# Mutating a minibinder against a DUF3892 protein

The target is a DUF3892 domain-containing protein from an Opitutae bacterium, and the sequence used here may be a single domain of it.

Target sequence: MVRKINNEYYLNRAEAVSYILQAYHAKWCFARWSRDEVAFSYEDKGGERKRFLVPAYKTKSSKNVRVRKFDLDHFFSNED

Its binding site lies mostly on beta strands, where aromatic side chains sit among positively charged ones. The binder is a helical miniprotein of 75 residues.

Starting binder: SSEEEEDERFYIKYANKFIKQHRDLIAKKAKKSRSYIEMDIEDSKYVIKEIKDKKAKKDLKKALNEYIAWVKKNQ

Predicted complex (target, then binder):
Amino acid sequence: MVRKINNEYYLNRAEAVSYILQAYHAKWCFARWSRDEVAFSYEDKGGERKRFLVPAYKTKSSKNVRVRKFDLDHFFSNED
Amino acid sequence: SSEEEEDERFYIKYANKFIKQHRDLIAKKAKKSRSYIEMDIEDSKYVIKEIKDKKAKKDLKKALNEYIAWVKKNQ
């Protein structure tokens, strides 16, 4: 599920969406998952719909990519 | 696999949410930004392609078609 590599957390789709909902209090969140990058759509506390991209990190399988918790935290630090 | 099951639950949850959200927008005749509308359409098309549940896929397709028609009339 969650992978920790070099003190960096790597999340699958469900984990990343749950993290955005819980840690950043999004009212709604969805992810389009692809090999090269992941696009998140979310509704912030104010009801505004927003979208951002983060790098995808490939595993041994091309279908099994992860996102870094750091990249999510970085985006949301700039939103606040 | 359990990851596929998690993804499918996510797609079903998205579909149910979109259907409800779409009806609320129509009822309120709310105006939405072009980027908001484009995100809805892109995300819905992605889910339609990936979702395996035949009923949810059919319902989402119907809702998306209604949403697009509504956008053409009201945006």

All structures and effects on binding described here are computed, not measured.

In the starting model, binder helix 1 runs past target Arg13, Phe30 and Trp28. Helix 2 also covers target Phe30 and brings acidic side chains to target Arg32, Arg49 and Arg51. Each mutant is compared with the parent sequence, meaning the best design up to that point.

## Glu6Arg/Tyr46Glu

Glu6Arg/Tyr46Glu gives a predicted loss of binding. In the parent, binder Glu6 only grazes target Asn12 and Ala14, whereas binder Tyr46 lies against target Phe30 and Arg32 and hydrogen-bonds to the backbone of target Trp33. The mutant cannot be placed reliably on the target. Removing the tyrosine ring is the likelier cause, though the mutations are not tested separately.

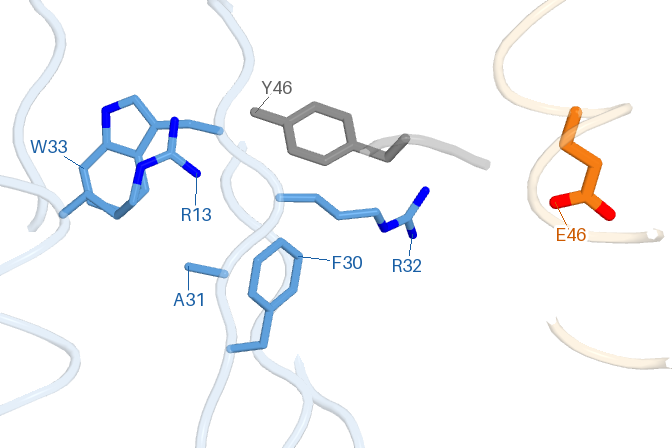
Tyr46Glu overlaid on the parent's pose, with the old side chain gray, the new one orange, and target residues including Phe30, Arg32 and Trp33 blue. In every panel, a dashed line is a polar contact in that particular model; the text counts only contacts that most of the models share.

## Glu3Gln/Val47Asp

A loss is predicted for Glu3Gln/Val47Asp. Binder Glu3 forms a salt bridge with target Arg66 in the parent, and binder Val47 rests on target Phe30. The mutant has no dependable bound model, but glutamine cannot keep an ion pair, and aspartate would put a charge against a nonpolar ring. Either could contribute.

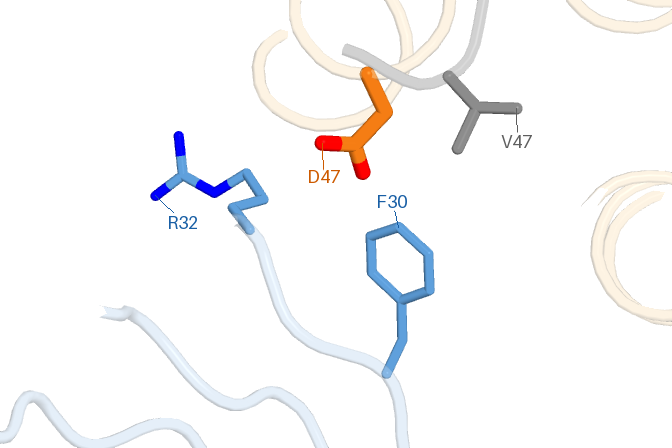
Val47Asp overlaid on the parent's pose, beside target Phe30 and Arg32.

## Glu3His/Glu42Tyr

Glu3His/Glu42Tyr leads to a predicted loss. Both mutations remove acids that pair with arginines: binder Glu3 with target Arg66, and binder Glu42, on helix 2, with target Arg32 and Arg51. How the mutant would dock is uncertain, but a poorer charge match to this basic surface is a plausible explanation.

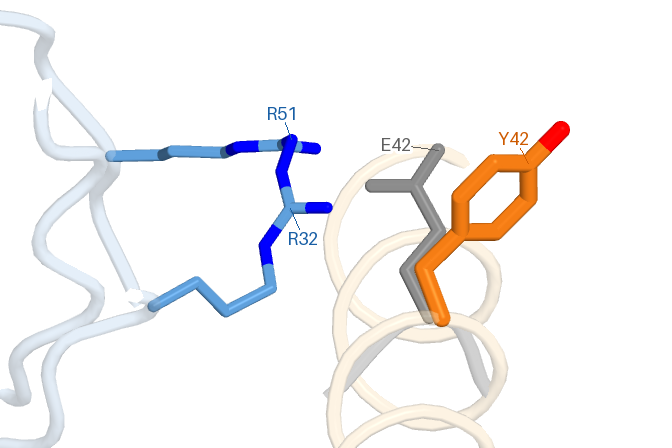
Glu42Tyr superimposed on the parent's pose, with target Arg32 and Arg51.

## Glu6Met

Glu6Met brings a predicted gain and is carried forward. The glutamate on helix 1 brushes target Asn12 and Ala14, and the methionine brushes only Ala14, so local contacts explain little.

Further along the helix, binder Tyr14 leaves target Trp28 to lie against target Cys29 and hydrogen-bond to its backbone, while binder Phe18 reaches target Phe30. Removing a charge at the rim may let the helix settle differently.

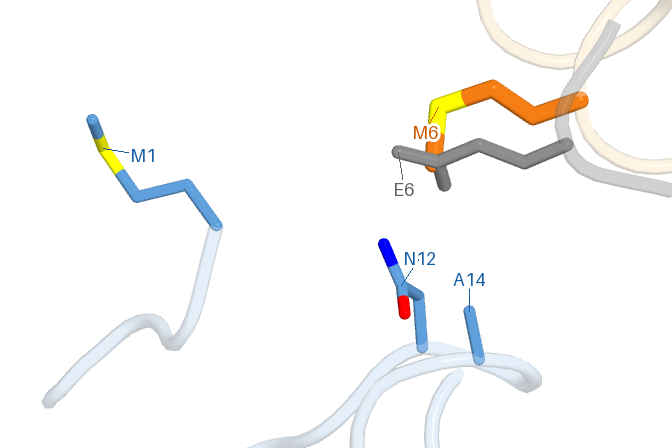
Glu6Met beside target Met1, Asn12 and Ala14.

## Glu42Asn/Asp43Ser

For Glu42Asn/Asp43Ser, the predicted loss is large. In the new parent, binder Glu42 pairs with target Arg32 and Arg51. Its neighbor Asp43 touches target Phe30, hydrogen-bonds to target Ser41 and pairs with target Arg49 and Arg51. No convincing complex emerges for the mutant, probably because shorter, neutral side chains cannot sustain this charged network.

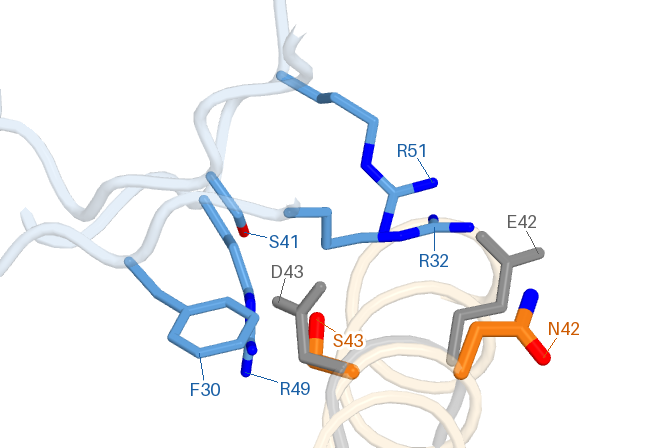
Glu42Asn/Asp43Ser overlaid on the parent's pose, among target Phe30, Arg32, Ser41, Arg49 and Arg51.

## Phe10Trp/Asp43Asn

Phe10Trp/Asp43Asn produces a large predicted loss. Binder Phe10, on helix 1, normally nestles against target Arg13, Val17 and Phe30, where tryptophan may be too bulky. Asparagine keeps the shape of binder Asp43 but lacks the charge for target Arg49 and Arg51. With the mutant's placement unresolved, both explanations remain tentative.

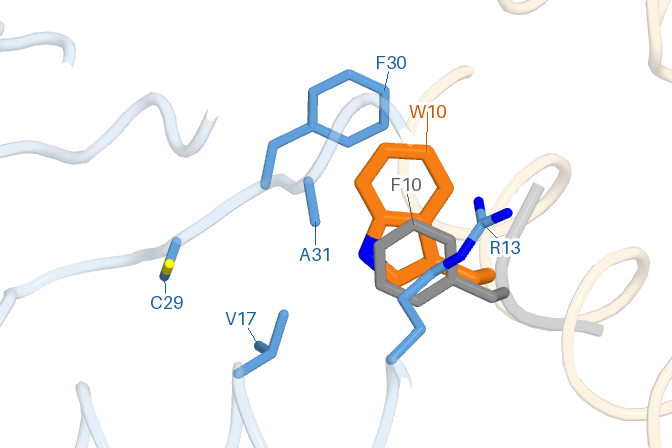
Phe10Trp on the parent's pose, near target Arg13, Val17 and Phe30.

## Asp7Gly/Phe18His

A large loss is predicted when Asp7Gly and Phe18His are combined. In the parent, binder Asp7 forms a salt bridge with target Arg13, and binder Phe18 leans on target Phe30. The mutant finds no clear binding orientation. Glycine removes the acid and may loosen helix 1, while histidine offers a smaller, more polar ring.

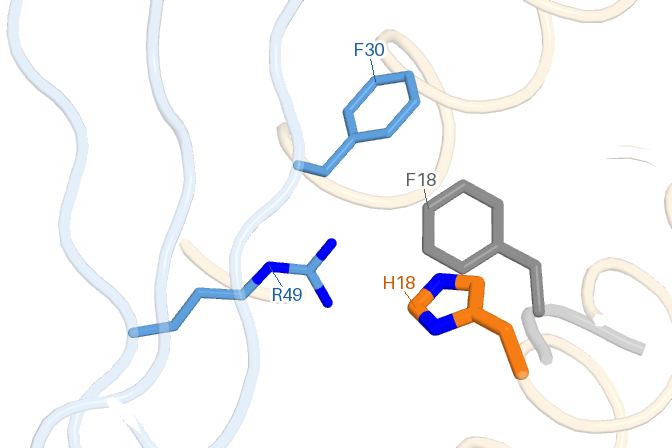
Phe18His superimposed on the parent's pose, with target Phe30 and Arg49.

## Lys17Val

Lys17Val alone causes a large predicted loss. Binder Lys17, on helix 1, lies along target Trp28, an example of lysine's long hydrocarbon stem serving as a packing surface. Valine may be too short to reach the ring, and it also favors helices less. There is no trustworthy model of the mutant complex to distinguish these ideas.

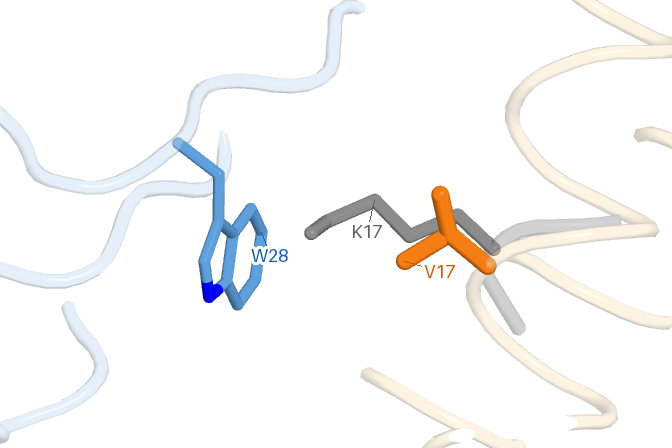
Lys17Val overlaid on the parent's pose, next to target Trp28.

## Tyr11Arg/Tyr46Lys

Tyr11Arg/Tyr46Lys results in a large predicted loss. Binder Tyr11 lies against target Arg13 and hydrogen-bonds to it, while binder Tyr46 meets target Phe30, Arg32 and Trp33. The mutant's bound arrangement is undetermined. Each mutation replaces a ring with a positive charge near a target arginine, so repulsion may compound the missing packing.

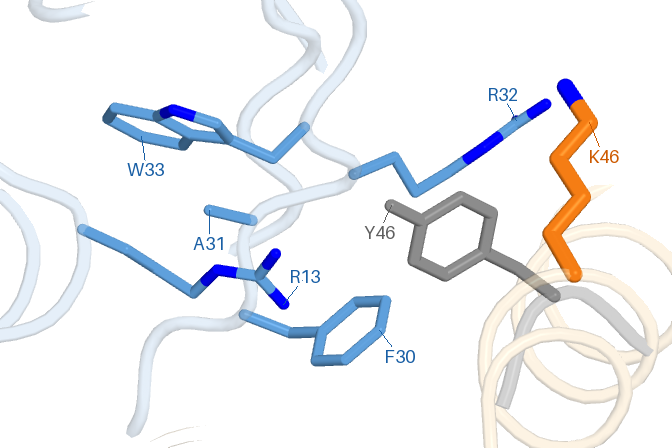
Tyr46Lys on the parent's pose, near target Phe30, Arg32 and Trp33.

## Phe10Gln/Asp40Tyr

The prediction for Phe10Gln/Asp40Tyr is a large loss. Glutamine puts a polar group where binder Phe10 meets target Arg13, Val17 and Phe30. Tyrosine replaces binder Asp40, which touches and forms a salt bridge with target Arg49. The mutant cannot be docked with confidence, and either the missing ring on helix 1 or the added bulk on helix 2 could be responsible.

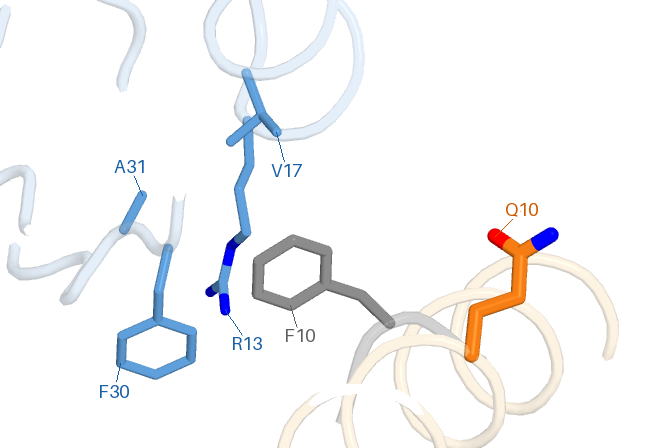
Phe10Gln overlaid on the parent's pose, with target Arg13, Val17, Phe30 and Ala31.

## Asp7Tyr/Gln21Trp

With Asp7Tyr/Gln21Trp comes a large predicted loss. Tyrosine cannot keep the salt bridge from binder Asp7 to target Arg13. Binder Gln21 only skims target Trp28 and Arg49 in the parent, but light contact need not mean there is room for tryptophan. The mutant lacks a reliable bound structure, so the cause stays open.

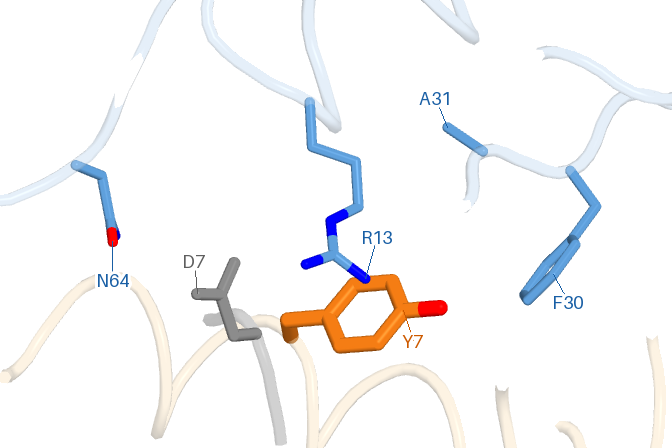
Asp7Tyr on the parent's pose, with target Arg13, Phe30, Ala31 and Asn64.

## Tyr14Met/Asp40Leu

Tyr14Met/Asp40Leu yields a predicted gain, and both mutations join Glu6Met in the parent sequence. Binder Met14 keeps the tyrosine's contact with target Phe30 but gives up those with target Cys29. Binder Leu40 still rests against target Arg49, now without a salt bridge. Meanwhile, binder Gln21 settles onto target Trp28 and hydrogen-bonds to target Arg49.

Nonpolar packing and these new contacts may outweigh the polar bonds surrendered, though neither mutation can be credited alone.

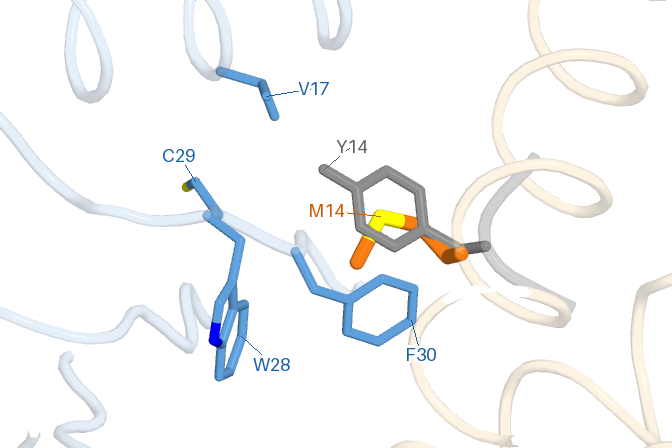
Tyr14Met among target Val17, Trp28, Cys29 and Phe30.

## Glu3Ser/Tyr46Glu

Glu3Ser/Tyr46Glu shows a large predicted loss. In this parent, binder Glu3 hydrogen-bonds to target Asn64, and binder Tyr46 retains its contacts with target Phe30, Arg32 and Trp33. No credible complex is found for the mutant. Every Tyr46 replacement has fared poorly, which suggests that the ring matters, although each came with another mutation.

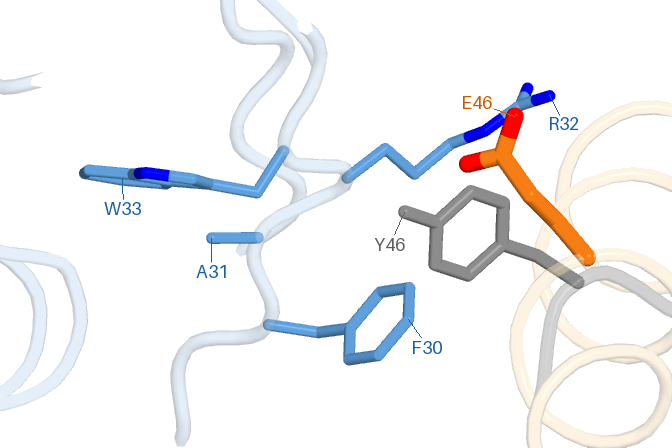
Tyr46Glu superimposed on the parent's pose, beside target Phe30, Ala31, Arg32 and Trp33.

## Tyr11Lys

A large predicted loss follows from Tyr11Lys. The binder's tyrosine lies against target Arg13 and hydrogen-bonds to it, whereas the lysine brings a like charge close to that arginine. Elsewhere, binder Glu42 gains packing against target Arg32, and binder Gln21 slips off target Trp28. Exchanging a favorable contact for repulsion is the simplest reading.

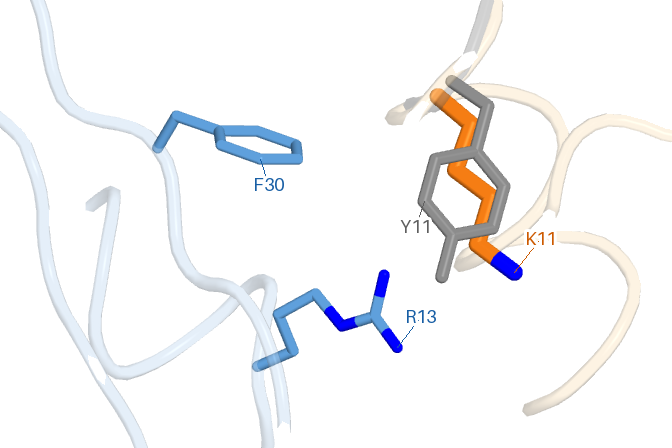
Tyr11Lys beside target Arg13 and Phe30.

## Ser35Gln/Met39Ile

The predicted gain for Ser35Gln/Met39Ile is large, and both helix 2 mutations are carried forward. Binder Ser35 has no lasting target contact, but the longer glutamine hydrogen-bonds to the backbone of target Arg49. Binder Ile39 covers target Arg49, Lys50 and Arg51, as methionine does, with a less flexible side chain.

Hydrogen bonds also appear from binder Ser33 to target Glu48 and from binder Tyr36 to target Arg49, while binder Asp43 loses its salt bridge to that arginine. Together, the mutations may seat this end of the helix better against the strand.

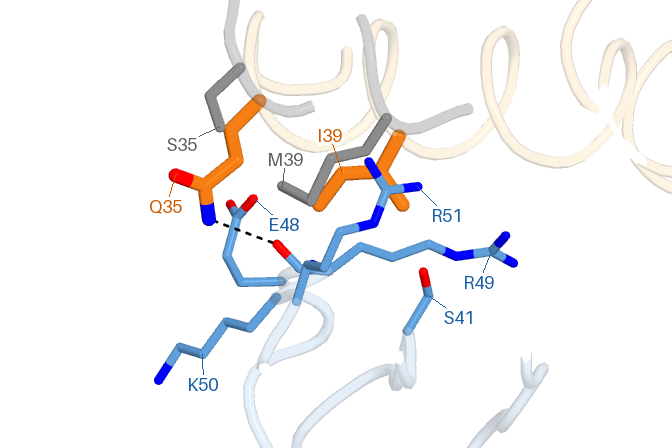
Ser35Gln/Met39Ile with target Ser41, Glu48, Arg49, Lys50 and Arg51.

## Phe10Tyr

Phe10Tyr gives a predicted loss. The binder's new ring still contacts target Arg13 and Phe30, and it adds a hydrogen bond to the backbone of target Ala31. These contacts do not explain the result. One possibility is that stripping water from the hydroxyl costs more than the bond returns.

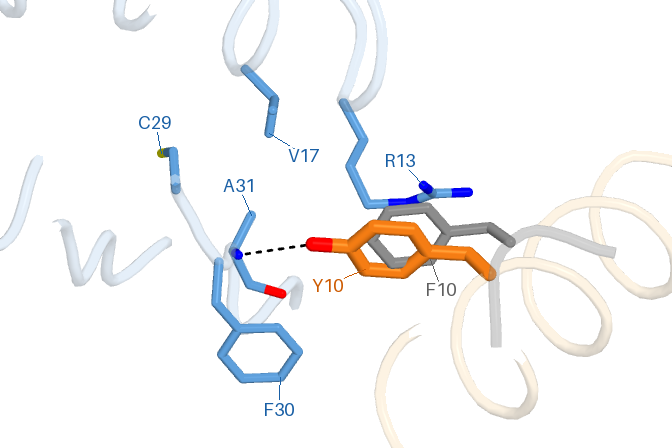
Phe10Tyr with target Arg13, Phe30 and Ala31.

## Met6Lys/Phe10Tyr

For Met6Lys/Phe10Tyr, a loss is predicted. Binder Met6 has no persistent target contact in this parent, and the lysine just grazes target Arg13. Binder Tyr10 again bonds to the backbone of target Ala31. Binder Glu42 and Asp43 gain polar contacts with target Arg32, but binder Lys17 leaves target Trp28. Adding Met6Lys does not rescue Phe10Tyr.

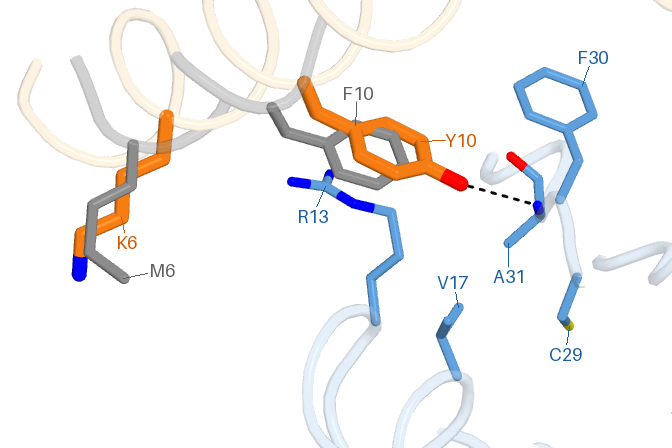
Met6Lys/Phe10Tyr near target Arg13, Val17, Phe30 and Ala31.

## Phe10Tyr/Asp59Glu

Phe10Tyr/Asp59Glu incurs a large predicted loss. Binder Tyr10 keeps the phenylalanine's packing and adds its bond to target Ala31, while binder position 59, on helix 3, makes no stable target contact with either acid. Binder Asp43 gains a salt bridge to target Arg32, and binder Lys17 loses target Trp28. The previous mutant shares these shifts, so they leave the size of the loss unexplained.

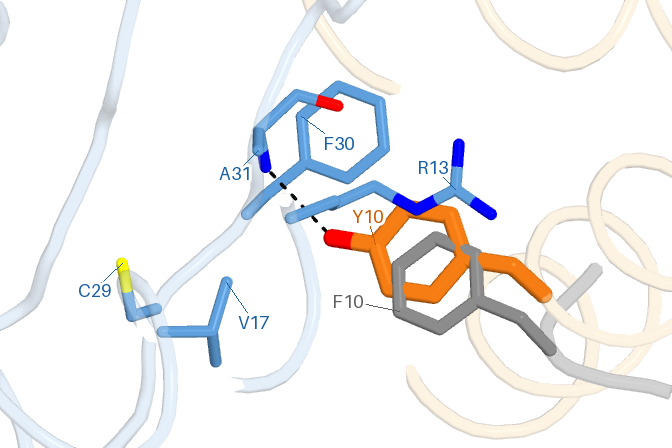
Phe10Tyr among target Arg13, Val17, Cys29, Phe30 and Ala31.

## The resulting design

The best design is Glu6Met/Tyr14Met/Ser35Gln/Met39Ile/Asp40Leu, with a large predicted gain over the start and a confidently modelled interface.

Final binder: SSEEEMDERFYIKMANKFIKQHRDLIAKKAKKSRQYIEILIEDSKYVIKEIKDKKAKKDLKKALNEYIAWVKKNQ

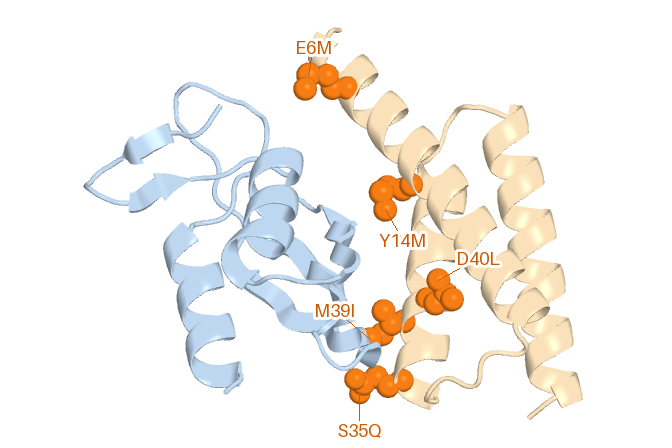
The whole final complex, with the target pale blue, the binder pale orange and side chains that differ from the start as orange spheres.

## What this target wants from a binder

The predictions favor nonpolar cover for target Trp28 and Phe30, supplied by binder Phe10, Met14, Phe18, Tyr46, Val47 and the long side chain of Lys17. Single mutations give the clearest preferences in the binder: methionine over glutamate at 6, phenylalanine over tyrosine at 10, tyrosine over lysine at 11, and lysine over valine at 17.

Around this core, they favor partners for the target's polar groups: binder Asp7 for target Arg13, binder Glu42 for target Arg51, and binder Asp43 for target Ser41. Along target Arg49 to Arg51, the favored binder combination is a backbone hydrogen bond from Gln35 with aliphatic packing from Ile39 and Leu40. These preferences rest on paired mutations, so individual contributions are less certain.

The predictions disfavor placing positive charge next to target Arg13, neutralizing binder Glu42 and Asp43 together, and making the nonpolar residues over target Phe30 more polar, even when that adds a hydrogen bond.